# Designing a minibinder against a helix-hairpin-helix domain

This site asks a binder to cover small hydrophobic side chains that are interspersed with glutamates and exposed backbone, on a surface built from short helices and a loop. Burying the former is favorable, while burying the latter without polar partners is costly. The target is a helix-hairpin-helix DNA-binding motif class 1 domain-containing protein from Gammaproteobacteria, and the binder is a helical miniprotein of 90 residues. All structures and binding outcomes here are computed predictions, not measurements.

Target sequence: MWKSIPYLILSLFLFGAQPLLAEPIDVNTASAEELAQLKGVGPSKAQAIIAYRDQHGPFVAVGELTQVRGLGPKFLEQNAEAITVSQPVADAARP

Starting binder: PSMEEYWNKMKELINKLAASEDEEEKERIKEEAIEVGEEGIRLADRLKDKLLRIIWVSIVEALKYRSPEMVEKIMESMREDFFELVKRNQ

The two are predicted to dock like this:
């Protein structure tokens, strides 16, 4: 019984699922709450990220995040390992 | 070639790419610009500089999947930090 938690964590590793602490946040699919966990991103900037991708389409490059007001190259350096930019989903999630 | 020389060459190529109206010429310029960006990535790897690498990867991906205008915007937003990296790596 007291070993159930280690098995759950080990199972996540074995499936290729990374621990939550190491999992990058996908800026194309993340919620405002998830984005707000990034260093230097509060509710206002999280909303700005979402507004940008709604207006301009999904991000295609990490550096494109600097087009969001208040995000600069130092934000990218601080969060380099915490973010990912998923490939645009071709037609797989068709309307 | 120095870090600054790669940056200046990229700016020149992006300007030429944006001004070109010939699709074949645009493809040649784009291919050259991508190669310059990849040299920048290799330089960043030799210097073990994560932010420099992020800058060049971002430029290359924007060249491949966005537009010269997006590359210009990215370079403008990163210009101050890029030149600070030039100083840091001297």
């Amino acid at each position: 019984m007291w070993k159930s938690i280690p098995y759950l964590i080990l199972s996540l590793f074995l499936f290729g699922a990374q621990p939550l602490l190491a999992e990058p946040i996908d800026v194309n699919t993340a919620s405002a709450e998830e984005l707000a966990q990034l260093k230097g991103v509060g509710p206002s900037k999280a909303q700005a990220i979402i507004a940008y991708r709604d207006q301009h389409g999904p991000f295609v490059a990490v550096g494109e995040l600097t087009q969001v007001r208040g995000l600069g190259p130092k934000f990218l350096e601080q969060n380099a390992e915490a973010i990912t930019v998923s490939q645009p989903v071709a037609d797989a999630a068709r309307p | 070639p120095s870090m600054e020389e790669y940056w200046n060459k990229m700016k020149e190529l992006i300007n030429k790419l944006a001004a070109s109206e010939d699709e074949e010429e645009k493809e040649r310029i784009k291919e050259e610009a991508i190669e310059v960006g990849e040299e920048g990535i290799r330089l960043a790897d030799r210097l073990k500089d994560k932010l420099l690498r992020i800058i060049w990867v971002s430029i290359v991906e924007a060249l491949k999947y966005r537009s010269p205008e997006m590359v210009e915007k990215i370079m403008e937003s990163m210009r101050e930090d890029f030149f600070e990296l030039v100083k840091r790596n001297q």

Each trial makes one mutation in the parent sequence, meaning the best design so far, and is judged against it.

## Target P73 and the loop around V60

Trial 1 makes M78→G in binder helix 4, where the methionine rests against target G63 and P73. The mutation is predicted to be strongly deleterious, and the parent sequence stays. The variant has no reliably modelled binding position. Glycine removes the hydrophobic side chain and favors helices poorly, and either effect could be responsible.

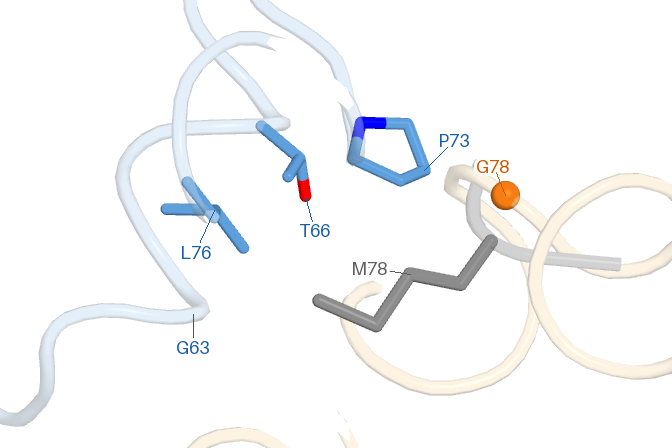
M78→G beside target G63, T66, P73 and L76, with the old side chain in gray, the new one in orange and target residues in blue. Only one of the repeated predictions is pictured each time, with dashes for its possible hydrogen bonds; some don't hold up in repeat predictions, and the text doesn't count them.

In trial 2, R66→V replaces a helix 3 arginine that hydrogen bonds to the backbone of target P58, lies against target V60 and forms a salt bridge with target E64. Binding is predicted to diminish sharply. No trustworthy complex emerges, probably because valine has neither the reach nor the polar groups for those interactions.

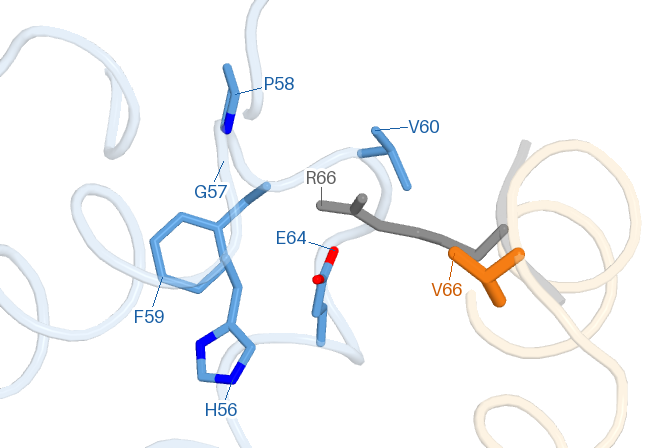
R66→V, laid onto the parent's pose, near target H56 to V60 and E64.

Trial 3 tests L51→Q at a helix 3 leucine that touches target P73 and E77. This mutation is predicted to be deleterious. The glutamine keeps both neighbors, reaches target K74 and hydrogen bonds to target E77, while binder K50 loses its salt bridge to target E81. An exposed hydrogen bond may be too little compensation for giving up leucine's nonpolar surface and that charge pair.

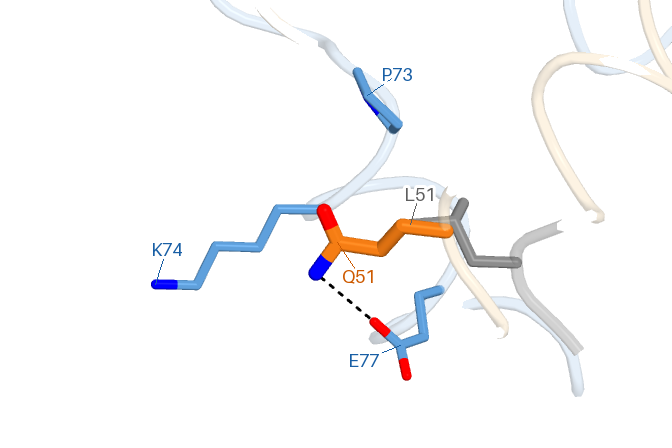
L51→Q with target P73, K74 and E77.

Trial 4, A62→L, enlarges a helix 3 residue that has no consistent contact with the target. It is predicted to boost binding and enters the parent sequence. The leucine reaches target V60, likely covering hydrophobic surface that alanine leaves open. On helix 4, binder I74 gains contact with target Q67, although binder K73 loses a hydrogen bond to that residue and binder M70 loses touch with target E64.

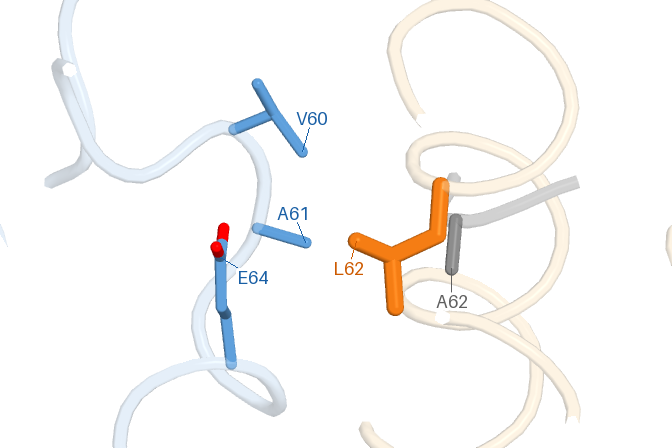
A62→L next to target V60, A61 and E64.

## The target's helical face

Trial 5 introduces K73→R in helix 4, where the lysine only grazes target Q67. The predicted effect is roughly neutral, so the lysine stays. Arginine makes equally marginal contact, and binder I74 picks up target E64. The two long, positive side chains appear interchangeable here.

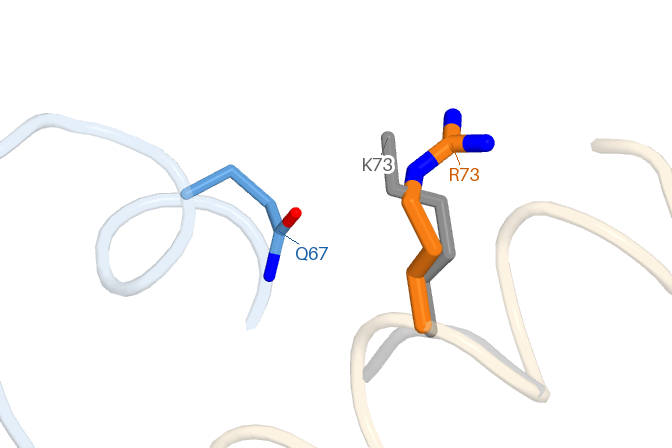
K73→R beside target Q67.

Binder I54, on helix 3, sits against target V62 and A80, and trial 6 swaps it for its isomer with I54→L. The swap is predicted to diminish binding. Leucine retains target V62 but loses A80, which suggests that the shape of the side chain matters as well as its hydrophobicity.

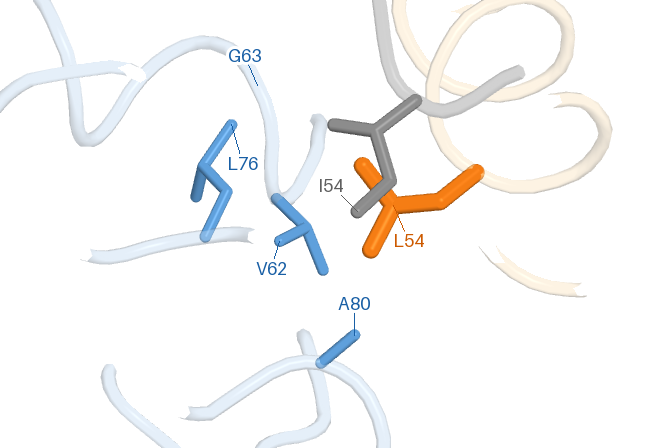
I54→L among target V62, G63, L76 and A80.

Trial 7 makes S77→T at a helix 4 serine that lightly brushes target T66 and Q67. The mutation is predicted to be beneficial and is carried forward with L62. Threonine meets target P73, and neighboring binder M78 now settles against target P73 and L76. The added methyl group plausibly fills a small gap and tightens the local packing.

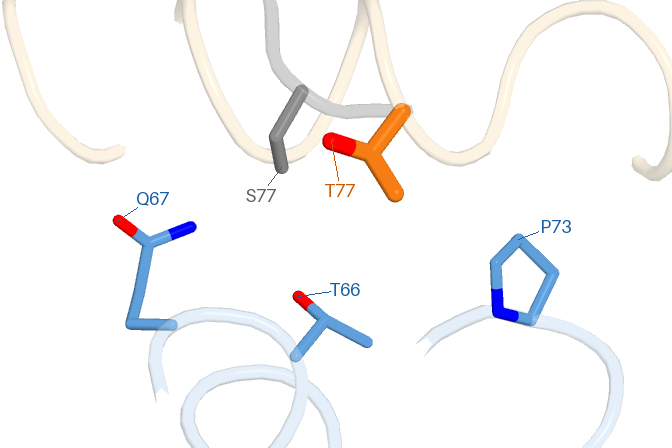
S77→T with target T66, Q67 and P73.

In trial 8, T77→F puts an aromatic ring in place of that threonine against target P73. Predicted binding falls steeply, and threonine is retained. The ring touches target T66, G72 and P73, but binder M78 loses target L76. A residue this large may prop the surfaces apart even as it makes contacts of its own.

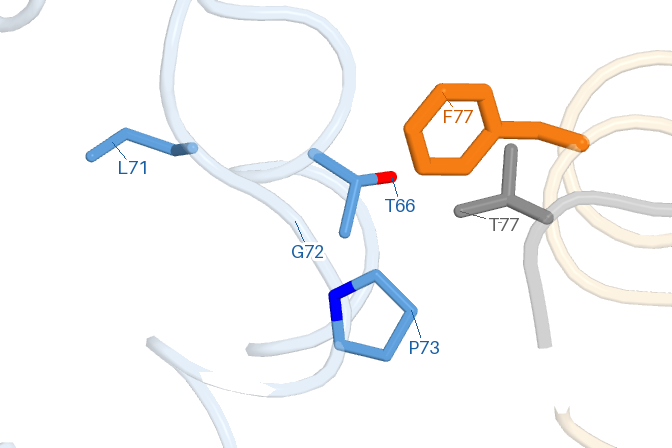
T77→F near target T66, L71, G72 and P73.

## Binder helix 3 along target V60 to E64

Trial 9, Y65→R, replaces a binder tyrosine lying on target V60. It is predicted to be highly deleterious. Arginine still touches V60 and hydrogen bonds to target Q87, but binder E61, M70 and M78 lose their respective contacts with target A61, Q67 and P73. The aromatic ring may help seat the binder in a way that the flexible, charged arginine cannot.

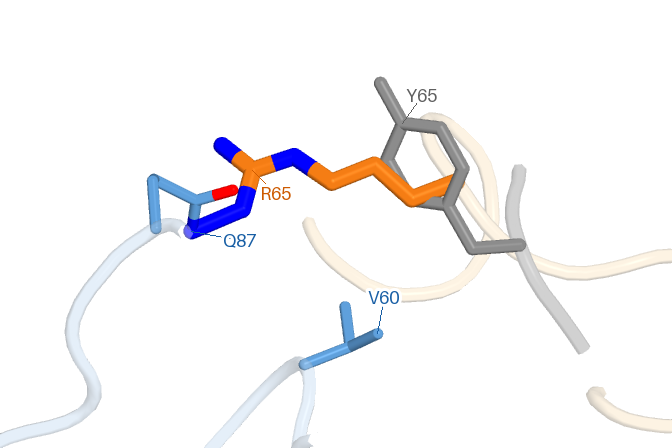
Y65→R with target V60 and Q87.

Binder S58 hydrogen bonds to the backbone of target G63, and trial 10 tests S58→L. The mutation is predicted to diminish binding greatly. Leucine contacts target A61, G63 and E64 but cannot form the hydrogen bond. Despite some gains on helix 4, binder I54, L62 and Y65 lose target A80, E64 and V60, respectively. The likely cause is excess bulk where the two proteins approach closely.

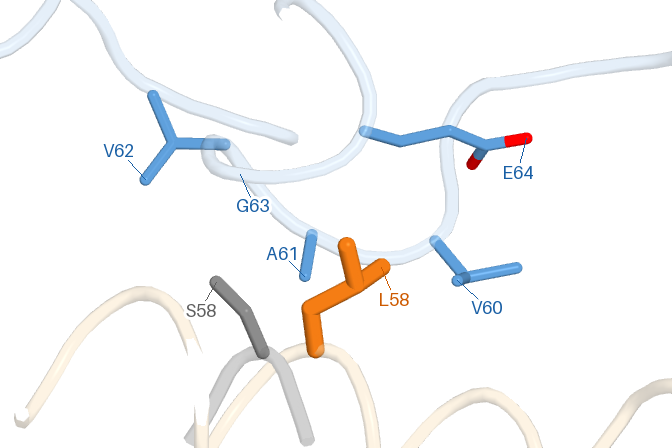
S58→L against target V60 through E64.

Trial 11 makes L62→A, removing the binder leucine that now touches target V60 and E64. In this parent sequence the reversion is predicted to be strongly deleterious, so leucine stays. Alanine makes no lasting contact, and binder M70 and I74 both lose target Q67. Together with trial 4, this suggests that the position needs enough nonpolar length to reach the loop.

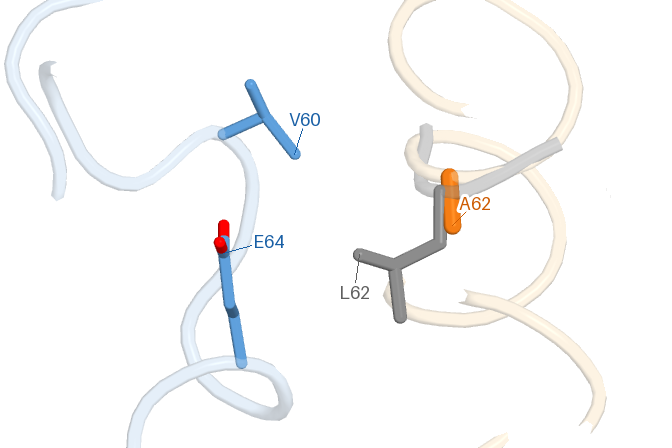
L62→A beside target V60 and E64.

## Around target E77 and G63

Trial 12 places R88→Y near the end of helix 4, where the arginine makes only glancing contact with target E77. The mutation is predicted to be about neutral and is not kept. Tyrosine finds no regular partner, and binder I54 loses target A80. Position 88 seems to contribute little in this parent sequence.

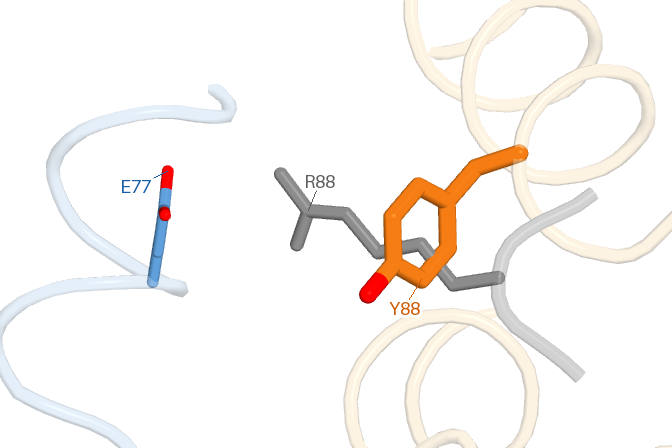
R88→Y near target E77.

Trial 13 returns to the binder serine that bonds to the backbone of target G63, this time with S58→Y. A large loss of binding is predicted. Tyrosine spreads over target V60, A61, G63 and E64 without that hydrogen bond, and binder I54, L62 and Y65 lose the same contacts as in trial 10. Its hydroxyl probably sits too far out to stand in for serine's, and its bulk again appears to displace neighbors.

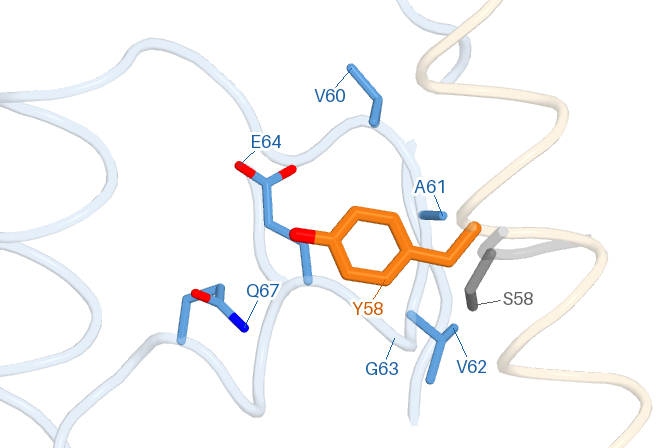
S58→Y with target V60 through E64 and Q67.

In trial 14, D81→F changes a helix 4 aspartate that rests on target P73. This is predicted to boost binding, and it joins the parent sequence. Phenylalanine covers target P73 and E77, while binder R88 gains a salt bridge to E77. Aromatic rings pack well against proline, and removing a negative charge near the glutamate may also help, though the trial does not separate these effects.

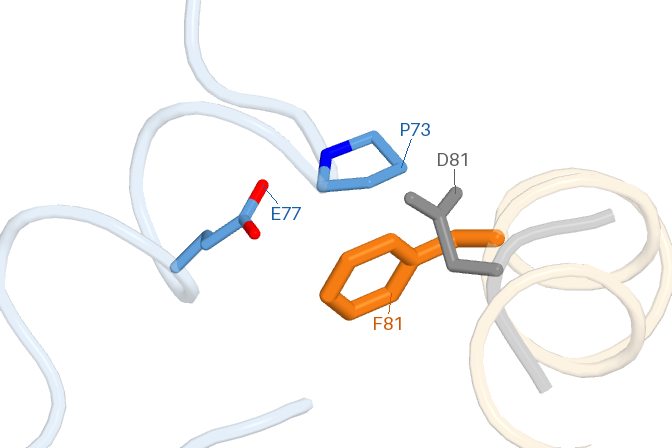
D81→F beside target P73 and E77.

## Basic residues facing target E64 and E81

Trial 15 makes R66→P. The binder arginine now hydrogen bonds to the backbones of target H56 and P58, while still touching target V60 and pairing with target E64. The mutation is predicted to be severely deleterious. As with valine, the binder cannot be placed with confidence. Proline offers none of arginine's polar interactions and may also distort helix 3.

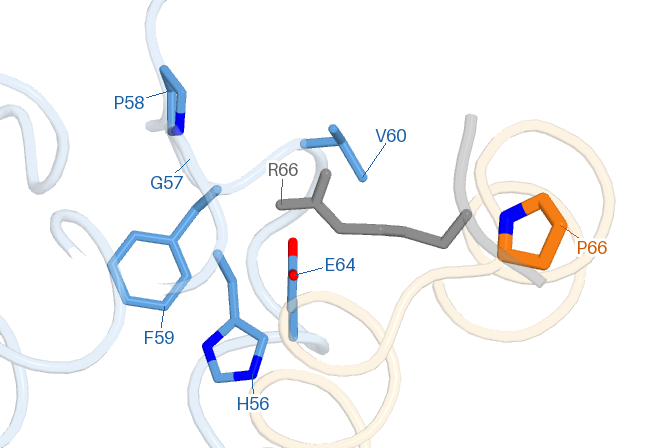
R66→P, laid onto the parent's pose, near target H56 to V60 and E64.

Trial 16 tests K50→F at a helix 3 lysine that just reaches target E81. Binding is predicted to diminish drastically, and lysine is retained. The variant yields no dependable binding arrangement, which the faint original contact does not explain. Losing a positive charge near an acidic surface is one possible cause.

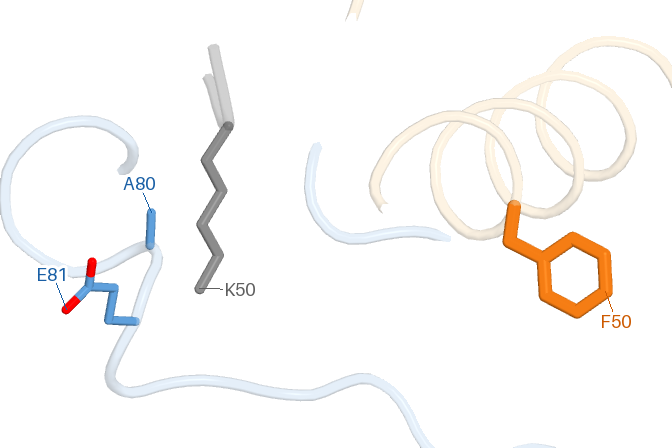
K50→F, laid onto the parent's pose, near target A80 and E81.

## The interface as a whole

The best design comes from trial 14 and carries A62→L, S77→T and D81→F. It is predicted to bind far better than the starting design, and its interface is modelled with confidence.

Final binder: PSMEEYWNKMKELINKLAASEDEEEKERIKEEAIEVGEEGIRLADRLKDKLLRIIWVSIVELLKYRSPEMVEKIMETMREFFFELVKRNQ

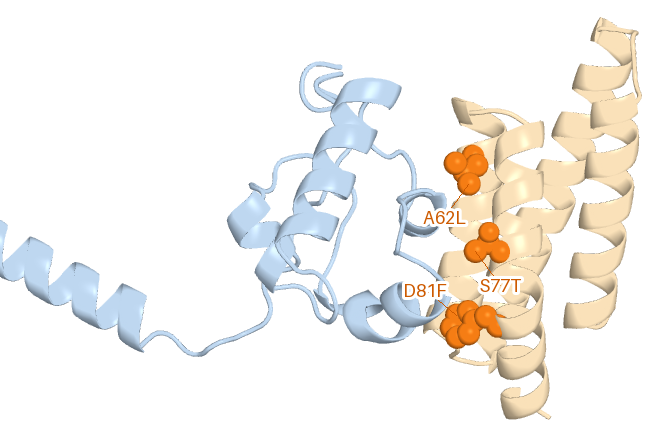
The final complex, with the target in pale blue, the binder in pale orange and the side chains that differ from the start as orange spheres.

At the target's loop, the predictions favor hydrophobic cover for target V60, supplied by leucine at binder position 62 and tyrosine at 65. Beside these, they favor arginine at 66, which links the loop backbone to target E64. Binder position 58 is best left as a small hydrogen-bonding residue, here serine, against the backbone of target G63.

Around target P73, the favored arrangement is closely fitted packing from binder T77, M78 and F81. Binder L51 and I54 extend the nonpolar contact toward target E77, V62 and A80. Lysine is preferred over phenylalanine at binder position 50, for unclear reasons, while positions 73 and 88 each tolerate the one alternative tried.

In the binder, the predictions argue against bulky residues at 58 and 77, truncation at 62 and 78, glutamine at 51, leucine at 54, arginine at 65, and any loss of the long polar side chain at 66. Added hydrophobic surface is favored where it fills open space and leaves the neighboring packing and the hydrogen bonds to the target backbone largely intact.